Biochemist: The target is a DUF465 domain-containing protein from Campylobacterota, with this sequence: MQISFTKEQLELIAQKETFIAQKAALLREYKSYQNDLEFAQDDFEKGLITAKREKLAAQVRALGQQIREIESWENQA

The starting antibody Fv, numbered sequentially along each chain, is: VH: EVQLQESGPSLVKPSQTLSLTCSVTGDSVSRHKWSWIRKFPGNKLEYMGYINSDGKTGYHPSLKSRISITRDTSKNQYYLQLNSVTTEDTATYYCASGTLAVWGAGTTVTVSS VL: DIVLTQSPATLSVTPGDSVSLSCRASQSVNNLFHWYQQKSHESPRLLIKYISISVSGIPSRFSGSGSGTDFTLSINSVETEDFGMYFCQQLYNNIYTFGGGTKLEIK

A model of the two together, with the target as the first chain:
Amino acid sequence: MQISFTKEQLELIAQKETFIAQKAALLREYKSYQNDLEFAQDDFEKGLITAKREKLAAQVRALGQQIREIESWENQA
Amino acid sequence: EVQLQESGPSLVKPSQTLSLTCSVTGDSVSRHKWSWIRKFPGNKLEYMGYINSDGKTGYHPSLKSRISITRDTSKNQYYLQLNSVTTEDTATYYCASGTLAVWGAGTTVTVSS
Amino acid sequence: DIVLTQSPATLSVTPGDSVSLSCRASQSVNNLFHWYQQKSHESPRLLIKYISISVSGIPSRFSGSGSGTDFTLSINSVETEDFGMYFCQQLYNNIYTFGGGTKLEIK
């Protein structure tokens, strides 16, 4: 039987919407470095760009996990 | 990320069975509830029914005697069958996620002689 | 069975106006209550879920409120892309019920 969500569940759902927007922005930033990596002049420059991209990728993965945890019960409703 | 696309005939004769396919990408058809909805001329929406992750179904009471929703997990598709159609079944048919957060593009089906 | 009655059936406005769309339930409903937009030749788009939660990507000019039997979708400063149909929807006993819709059109 379908039941209503608690206040705490609704707060998590609202937070999920924020995480989705944040993840999209981080993915756009991650992708924006593709040309920089292609045109890097030396290994030092490549290393700096790669480090920035890896931090963004880690943040994207963490947000993805948080989103999936909320979706695992929201989508059962 | 999740995308749904309806396919099937655009024209069906009265008394025949309407059969539609929803192709799902970006998620598994076996993991969630999936729905069929239709929109009549005049902009009225009707929720037709669902298939749950465990394969159980639920149908709108007015359709229960002639509707069937099934799935094929190997093709990642789910299906609508509506028996004994009349002109009153003319509508745009949508597949959607179980929370109705994601909808297919819709397919218009005309029931006419 | 729950009936959702939307009013007005048609709302004619000039871009820049602020408007409110009403949805009334025949009996009290829980917080599984949502609003959808459907523009010509498009599928429905979820705007507001669980009465007042904005879906990611929906402009902040859209907001929802209400409880019990009376629910409102508000559009602060209507833009030209907002014209189209708006539907309320609730979930009871695993069956969704939609309102009859409000058409938002240019004056």
């Amino acid at each position: 039987m379908q039941i209503s969500f608690t206040k705490e569940q609704l707060e998590l759902i609202a937070q999920k919407e924020t995480f989705i927007a944040q993840k999209a922005a981080l993915l756009r930033e991650y992708k924006s470095y593709q040309n920089d990596l292609e045109f890097a002049q030396d290994d030092f420059e490549k290393g700096l760009i790669t480090a920035k991209r890896e931090k963004l990728a880690a943040q994207v993965r963490a947000l993805g996990q948080q989103i999936r945890e909320i979706e695992s019960w929201e989508n059962q409703a | 990320e999740v995308q749904l696309q309806e396919s099937g005939p655009s024209l069906v004769k009265p008394s025949q069975t309407l059969s539609l396919t929803c192709s799902v990408t970006g998620d598994s058809v076996s993991r969630h509830k999936w729905s069929w909805i239709r929109k009549f001329p005049g902009n009225k929406l009707e929720y037709m029914g669902y298939i749950n992750s465990d394969g159980k179904t639920g149908y709108h009471p007015s359709l229960k005697s002639r509707i069937s929703i099934t799935r094929d997990t190997s093709k990642n598709q789910y299906y609508l069958q509506l028996n004994s159609v009349t002109t009153e079944d003319t509508a745009t048919y949508y597949c959607a996620s179980g929370t109705l957060a994601v909808w297919g593009a819709g397919t218009t089906v005309t029931v006419s002689s | 069975d729950i009936v959702l009655t939307q009013s007005p059936a048609t709302l004619s406005v000039t871009p820049g106006d602020s408007v409110s769309l009403s949805c009334r339930a025949s009996q009290s409903v829980n917080n599984l209550f949502h609003w959808y937009q459907q523009k010509s030749h498009e599928s429905p788009r979820l705007l507001i879920k669980y009465i007042s939660i904005s879906v990611s990507g929906i402009p902040s000019r859209f907001s929802g409120s209400g409880s019990g039997t009376d629910f409102t979708l508000s559009i602060n400063s209507v833009e030209t892309e907002d014209f189209g149909m708006y539907f309320c929807q609730q979930l009871y006993n695993n069956i969704y019920t939609f309102g009859g819709g409000t058409k938002l059109e240019i004056k």

Structural biologist: Every structure here, and every gain, loss or tie, is computed rather than measured.

Biochemist: The first candidate combines heavy T99->V, heavy L100->S and light F33->L. How does it fare?

Structural biologist: It is predicted to impair binding. Of the three, only heavy T99 in CDR-H3 has a steady contact, against target N75. Valine keeps its shape but lacks the hydroxyl, while the other mutations might disturb loop support. The candidate has no reliable pose, and the cause can't be isolated.

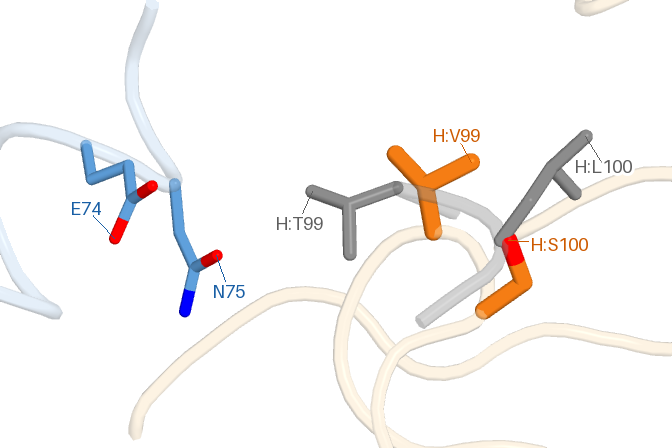
Heavy T99->V and L100->S near target E74 and N75, with old side chains gray, new ones orange and target residues blue. Throughout, dashed lines are the polar contacts of just the one model drawn; the description keeps to bonds found in a majority of the models.

Biochemist: What about heavy R31->L with light Y50->M and S56->N?

Structural biologist: The calculation disfavors that set. Light Y50 in CDR-L2 lies against target F5, L10, I13 and E74 and hydrogen-bonds to E74, a bond methionine can't reproduce. Light S56 meets target E17 and I20, while heavy R31 has no steady partner. Losing the tyrosine is a plausible cause, but the new pose is too uncertain to tell.

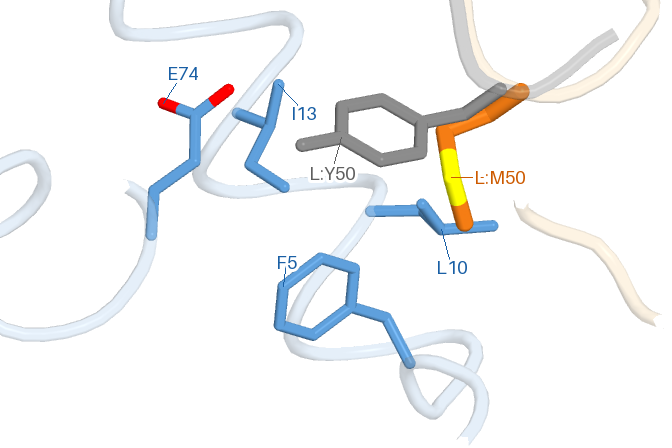
Light Y50->M, overlaid on the earlier pose, with target F5, L10, I13 and E74.

Biochemist: And light N31->I, S54->K and N94->Q together?

Structural biologist: They are expected to reduce affinity. Light N31 in CDR-L1 rests on target S4 and hydrogen-bonds to the backbone of F5, whereas light S54 and N94 only graze target E17 and Q2. Isoleucine's side chain can't hydrogen-bond, which may matter, though the mutations come together and yield no dependable complex.

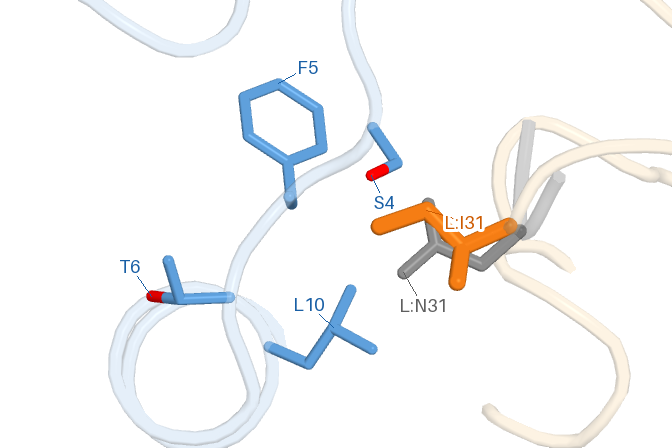
Light N31->I, overlaid on the earlier pose, with target S4, F5, T6 and L10.

Biochemist: What does light L91->P do alone?

Structural biologist: It is computed to be unfavorable. The leucine, in CDR-L3, leans on target Q2. Proline has less reach and constrains the backbone, so it may both lose that contact and distort the loop. No convincing binding mode emerges.

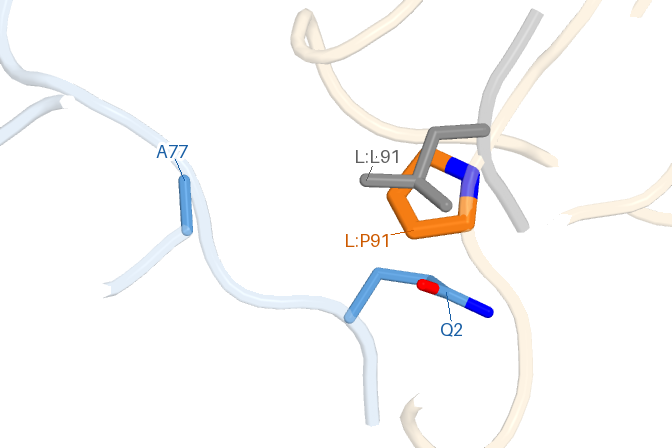
Light L91->P with target Q2 and A77.

Biochemist: Next are heavy S53->T, light I53->S and light N93->S.

Structural biologist: These are predicted to diminish binding. Light I53 in CDR-L2 covers target L10, I13 and A14, a nonpolar helical patch that a small, polar serine would seem to suit poorly. Heavy S53 has no stable contact, and light N93 just brushes target M1. With the pose unresolved, no single mutation can be blamed.

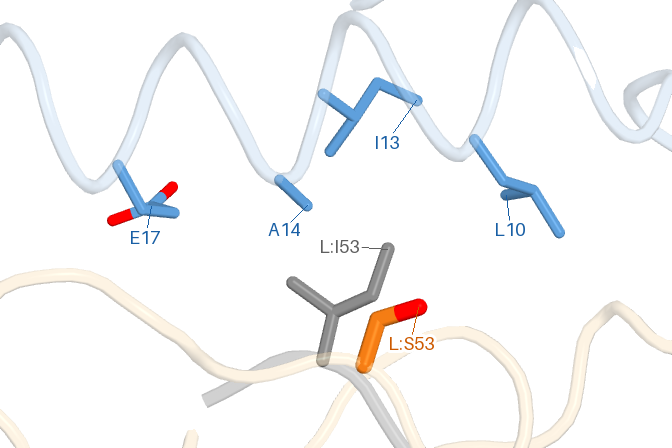
Light I53->S, overlaid on the earlier pose, with target L10, I13, A14 and E17.

Biochemist: What if light N93->S comes by itself?

Structural biologist: It too is disfavored by the calculation, and its placement is uncertain. The asparagine's faint contact with target M1 doesn't explain that. It does mean the preceding loss needn't have come from light I53->S.

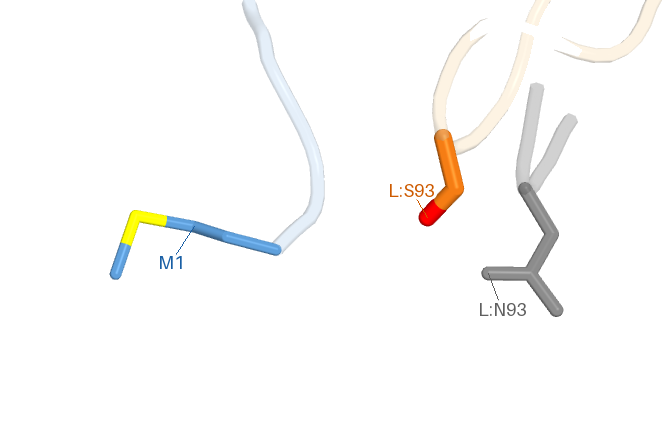
Light N93->S with target M1.

Biochemist: How about light L32->P?

Structural biologist: That mutation is predicted to impair binding. This CDR-L1 leucine sits against Q2 and F5 in the target's N-terminal loop. Proline offers less nonpolar surface and removes a backbone NH, so it may undo the packing or reshape CDR-L1. The prediction settles on no clear arrangement.

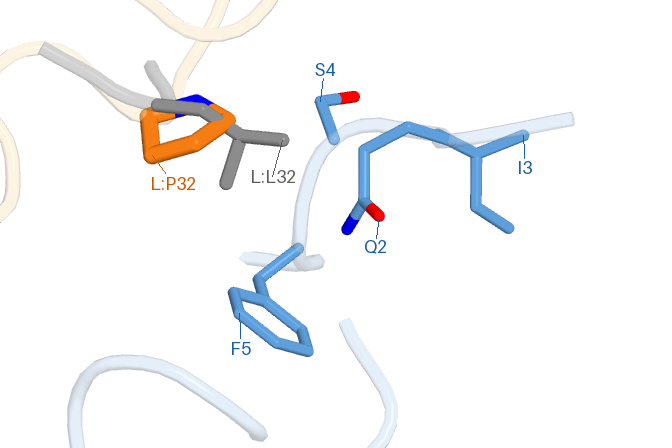
Light L32->P, overlaid on the earlier pose, with target Q2, I3, S4 and F5.

Biochemist: And light Y50->L?

Structural biologist: Affinity is expected to fall, with no trustworthy pose. Leucine is hydrophobic, but it lacks the broad ring that spans target F5, L10 and I13 and the hydroxyl that bonds to E74. Since the methionine candidate also loses, I infer that hydrophobicity alone is insufficient here.

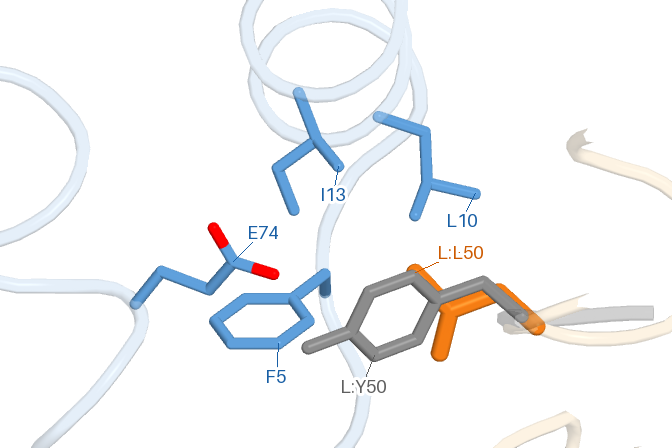
Light Y50->L, overlaid on the earlier pose, with target F5, L10, I13 and E74.

Biochemist: What happens with heavy T99->N?

Structural biologist: Predicted binding is essentially unchanged. The threonine's contact with target N75 disappears and asparagine finds no steady replacement, while light Y92 picks up target Q2. The N75 contact seems dispensable, or perhaps is compensated. The starting design remains the current lead.

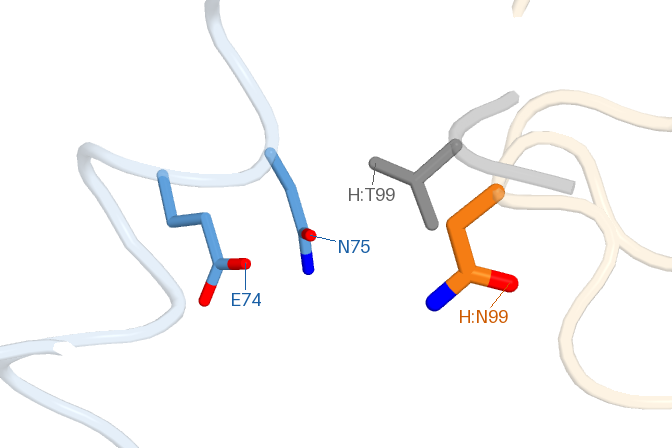
Heavy T99->N with target E74 and N75.

Biochemist: And light I53->M?

Structural biologist: The calculation disfavors it. Methionine is nonpolar too, but longer and more flexible, so the compact, branched isoleucine may fit target L10, I13 and A14 more snugly. That is an inference, since the mutant can't be placed reliably.

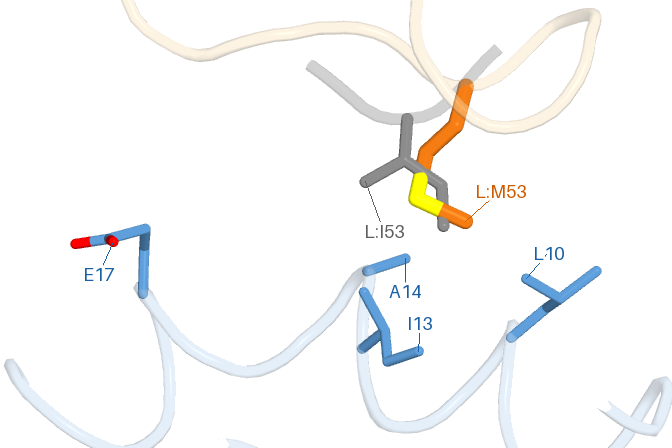
Light I53->M with target L10, I13, A14 and E17.

Biochemist: What about heavy T99->Y?

Structural biologist: It is computed to be neutral. Tyrosine trades target N75 for packing and a hydrogen bond with E74. Heavy H32 and K33 engage N75, and light N31 reaches target L10, but light L32 loses target Q2 and light I53 loses L10. The gains and losses apparently cancel, so the current lead stands.

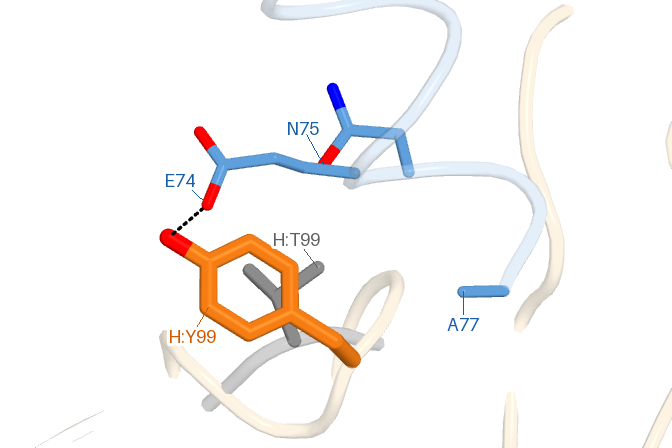
Heavy T99->Y with target E74, N75 and A77.

Biochemist: Now take heavy H32->Y, heavy T99->D and light S56->P.

Structural biologist: The combination is computed to be unfavorable. Heavy H32 skims target N75, and aspartate at heavy 99 would put negative charge near target E74. Light S56 contacts target E17 and I20, bonding to E17 through its backbone, which proline could prevent. Either repulsion or a lost bond might contribute, but there is no firm pose to check.

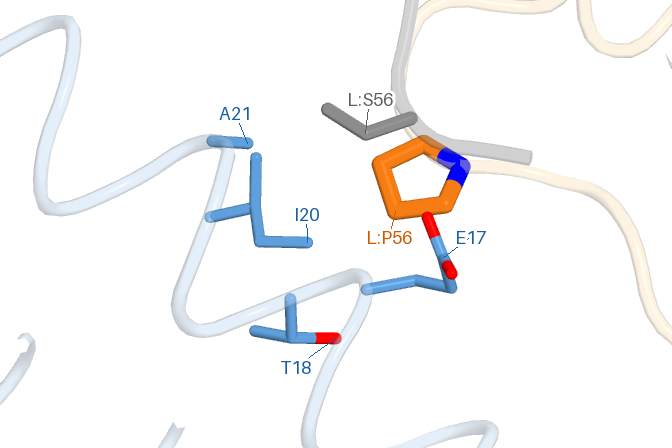
Light S56->P, overlaid on the earlier pose, with target E17, T18, I20 and A21.

Biochemist: How do heavy G98->I, light V29->E and light N94->D fare?

Structural biologist: They are predicted to improve binding, and this candidate becomes the current lead. Their own contacts explain little: heavy 98 has no steady partner before or after, light E29 now grazes target S4, and light 94 loses its faint touch on Q2. Elsewhere, heavy R31 gains a salt bridge to target E71, heavy T99 meets E74, and the backbone of light N31 bonds to S4. The loops may be repositioned, but no one mutation can take the credit.

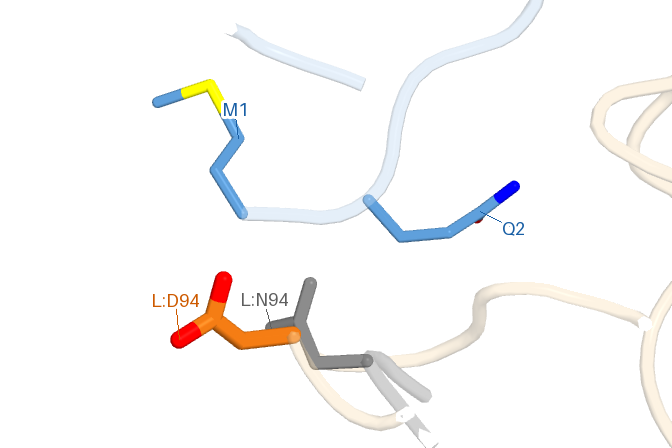
Light N94->D with target M1 and Q2.

Biochemist: On that background, what does light L32->I do?

Structural biologist: It is predicted to boost binding greatly, and is carried into the current lead. Leucine here contacts target F5 and A77; isoleucine keeps both and adds I3. New hydrogen bonds form around it, from light N30 to the target's I3 backbone, light N31 to S4, and light N93 to Q2. Branching closer to the backbone probably seats the target's N-terminal loop better, aligning those polar partners.

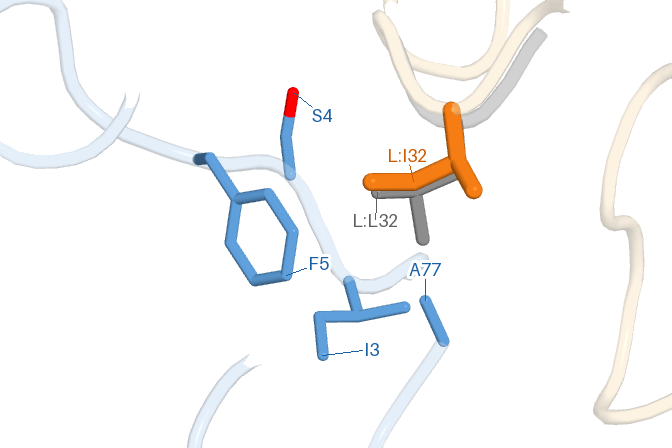
Light L32->I with target I3, S4, F5 and A77.

Biochemist: What about heavy K33->V, heavy S53->H and light E29->H?

Structural biologist: They are expected to reduce affinity sharply. In the current lead, heavy K33 in CDR-H1 hydrogen-bonds to the backbone of target N75 and A77, which valine's side chain cannot do. Heavy S53 lightly touches N75 and light E29 rests on target Q2, so histidines might crowd those spots. The pose becomes unreliable, leaving each mutation's share unknown.

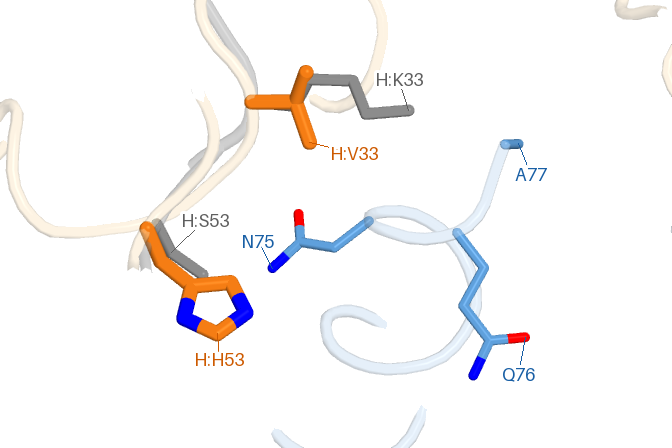
Heavy K33->V and S53->H, overlaid on the earlier pose, with target N75, Q76 and A77.

Biochemist: And light N93->H?

Structural biologist: It is predicted to diminish binding. Histidine keeps the asparagine's backbone and side-chain hydrogen bonds to target Q2 and adds packing there, while light Y96 gains a bond to the target's A77 backbone. However, light N30 loses its bond to the I3 backbone. That may outweigh the gains, though the contacts don't settle it.

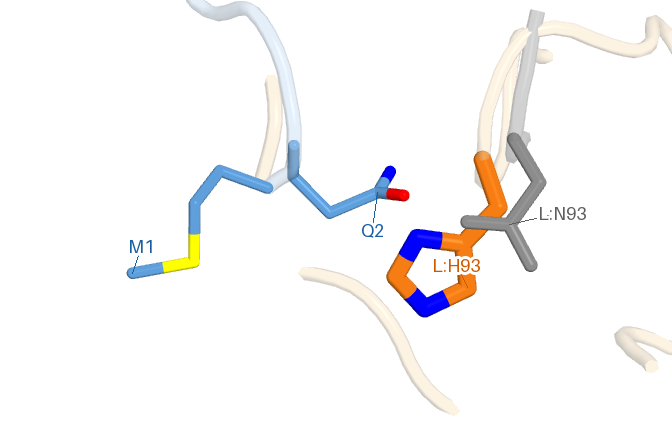
Light N93->H with target M1 and Q2.

Biochemist: Which design comes out best overall?

Structural biologist: The one carrying heavy G98->I with light V29->E, L32->I and N94->D. It is strongly favored over the start by the calculation, with a moderately confident interface. Its sequence is: VH: EVQLQESGPSLVKPSQTLSLTCSVTGDSVSRHKWSWIRKFPGNKLEYMGYINSDGKTGYHPSLKSRISITRDTSKNQYYLQLNSVTTEDTATYYCASITLAVWGAGTTVTVSS VL: DIVLTQSPATLSVTPGDSVSLSCRASQSENNIFHWYQQKSHESPRLLIKYISISVSGIPSRFSGSGSGTDFTLSINSVETEDFGMYFCQQLYNDIYTFGGGTKLEIK

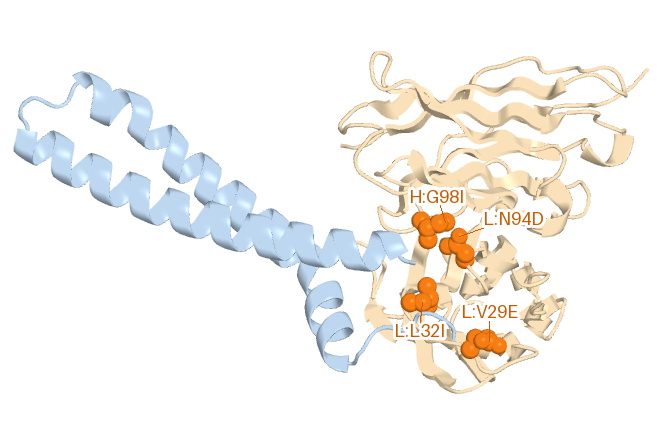
The final complex, with the target pale blue, the binder pale orange and side chains that differ from the start as orange spheres.

Biochemist: So what does this target want from a binder?

Structural biologist: The predictions favor a nonpolar center edged with hydrogen bonds. Isoleucine at light 32 fits against target I3, F5 and A77, and gives the clearest single gain. Light 50 favors tyrosine, with a ring for F5, L10 and I13 and a hydroxyl for E74, and light 53 favors isoleucine against L10 and A14. Around them, asparagines at light 30, 31 and 93 bond to the target's stretch from Q2 to F5, while light L91 and Y96 cover A77.

On the heavy chain, the modelled interface uses R31 to pair with target E71, and K33 and N52 as donors to the C-terminal backbone. Heavy 99 tolerates asparagine or tyrosine in the starting design, without gain.

The calculations argue against proline at light 32 or 91, leucine at light 50, methionine at light 53, and serine or histidine at light 93. Removing heavy K33 or placing an acid near target E74 also looks risky, though both appear only in combinations. Added contacts alone don't ensure better predicted binding; the favored side chain seems to be one that fits while letting its neighbors make their bonds.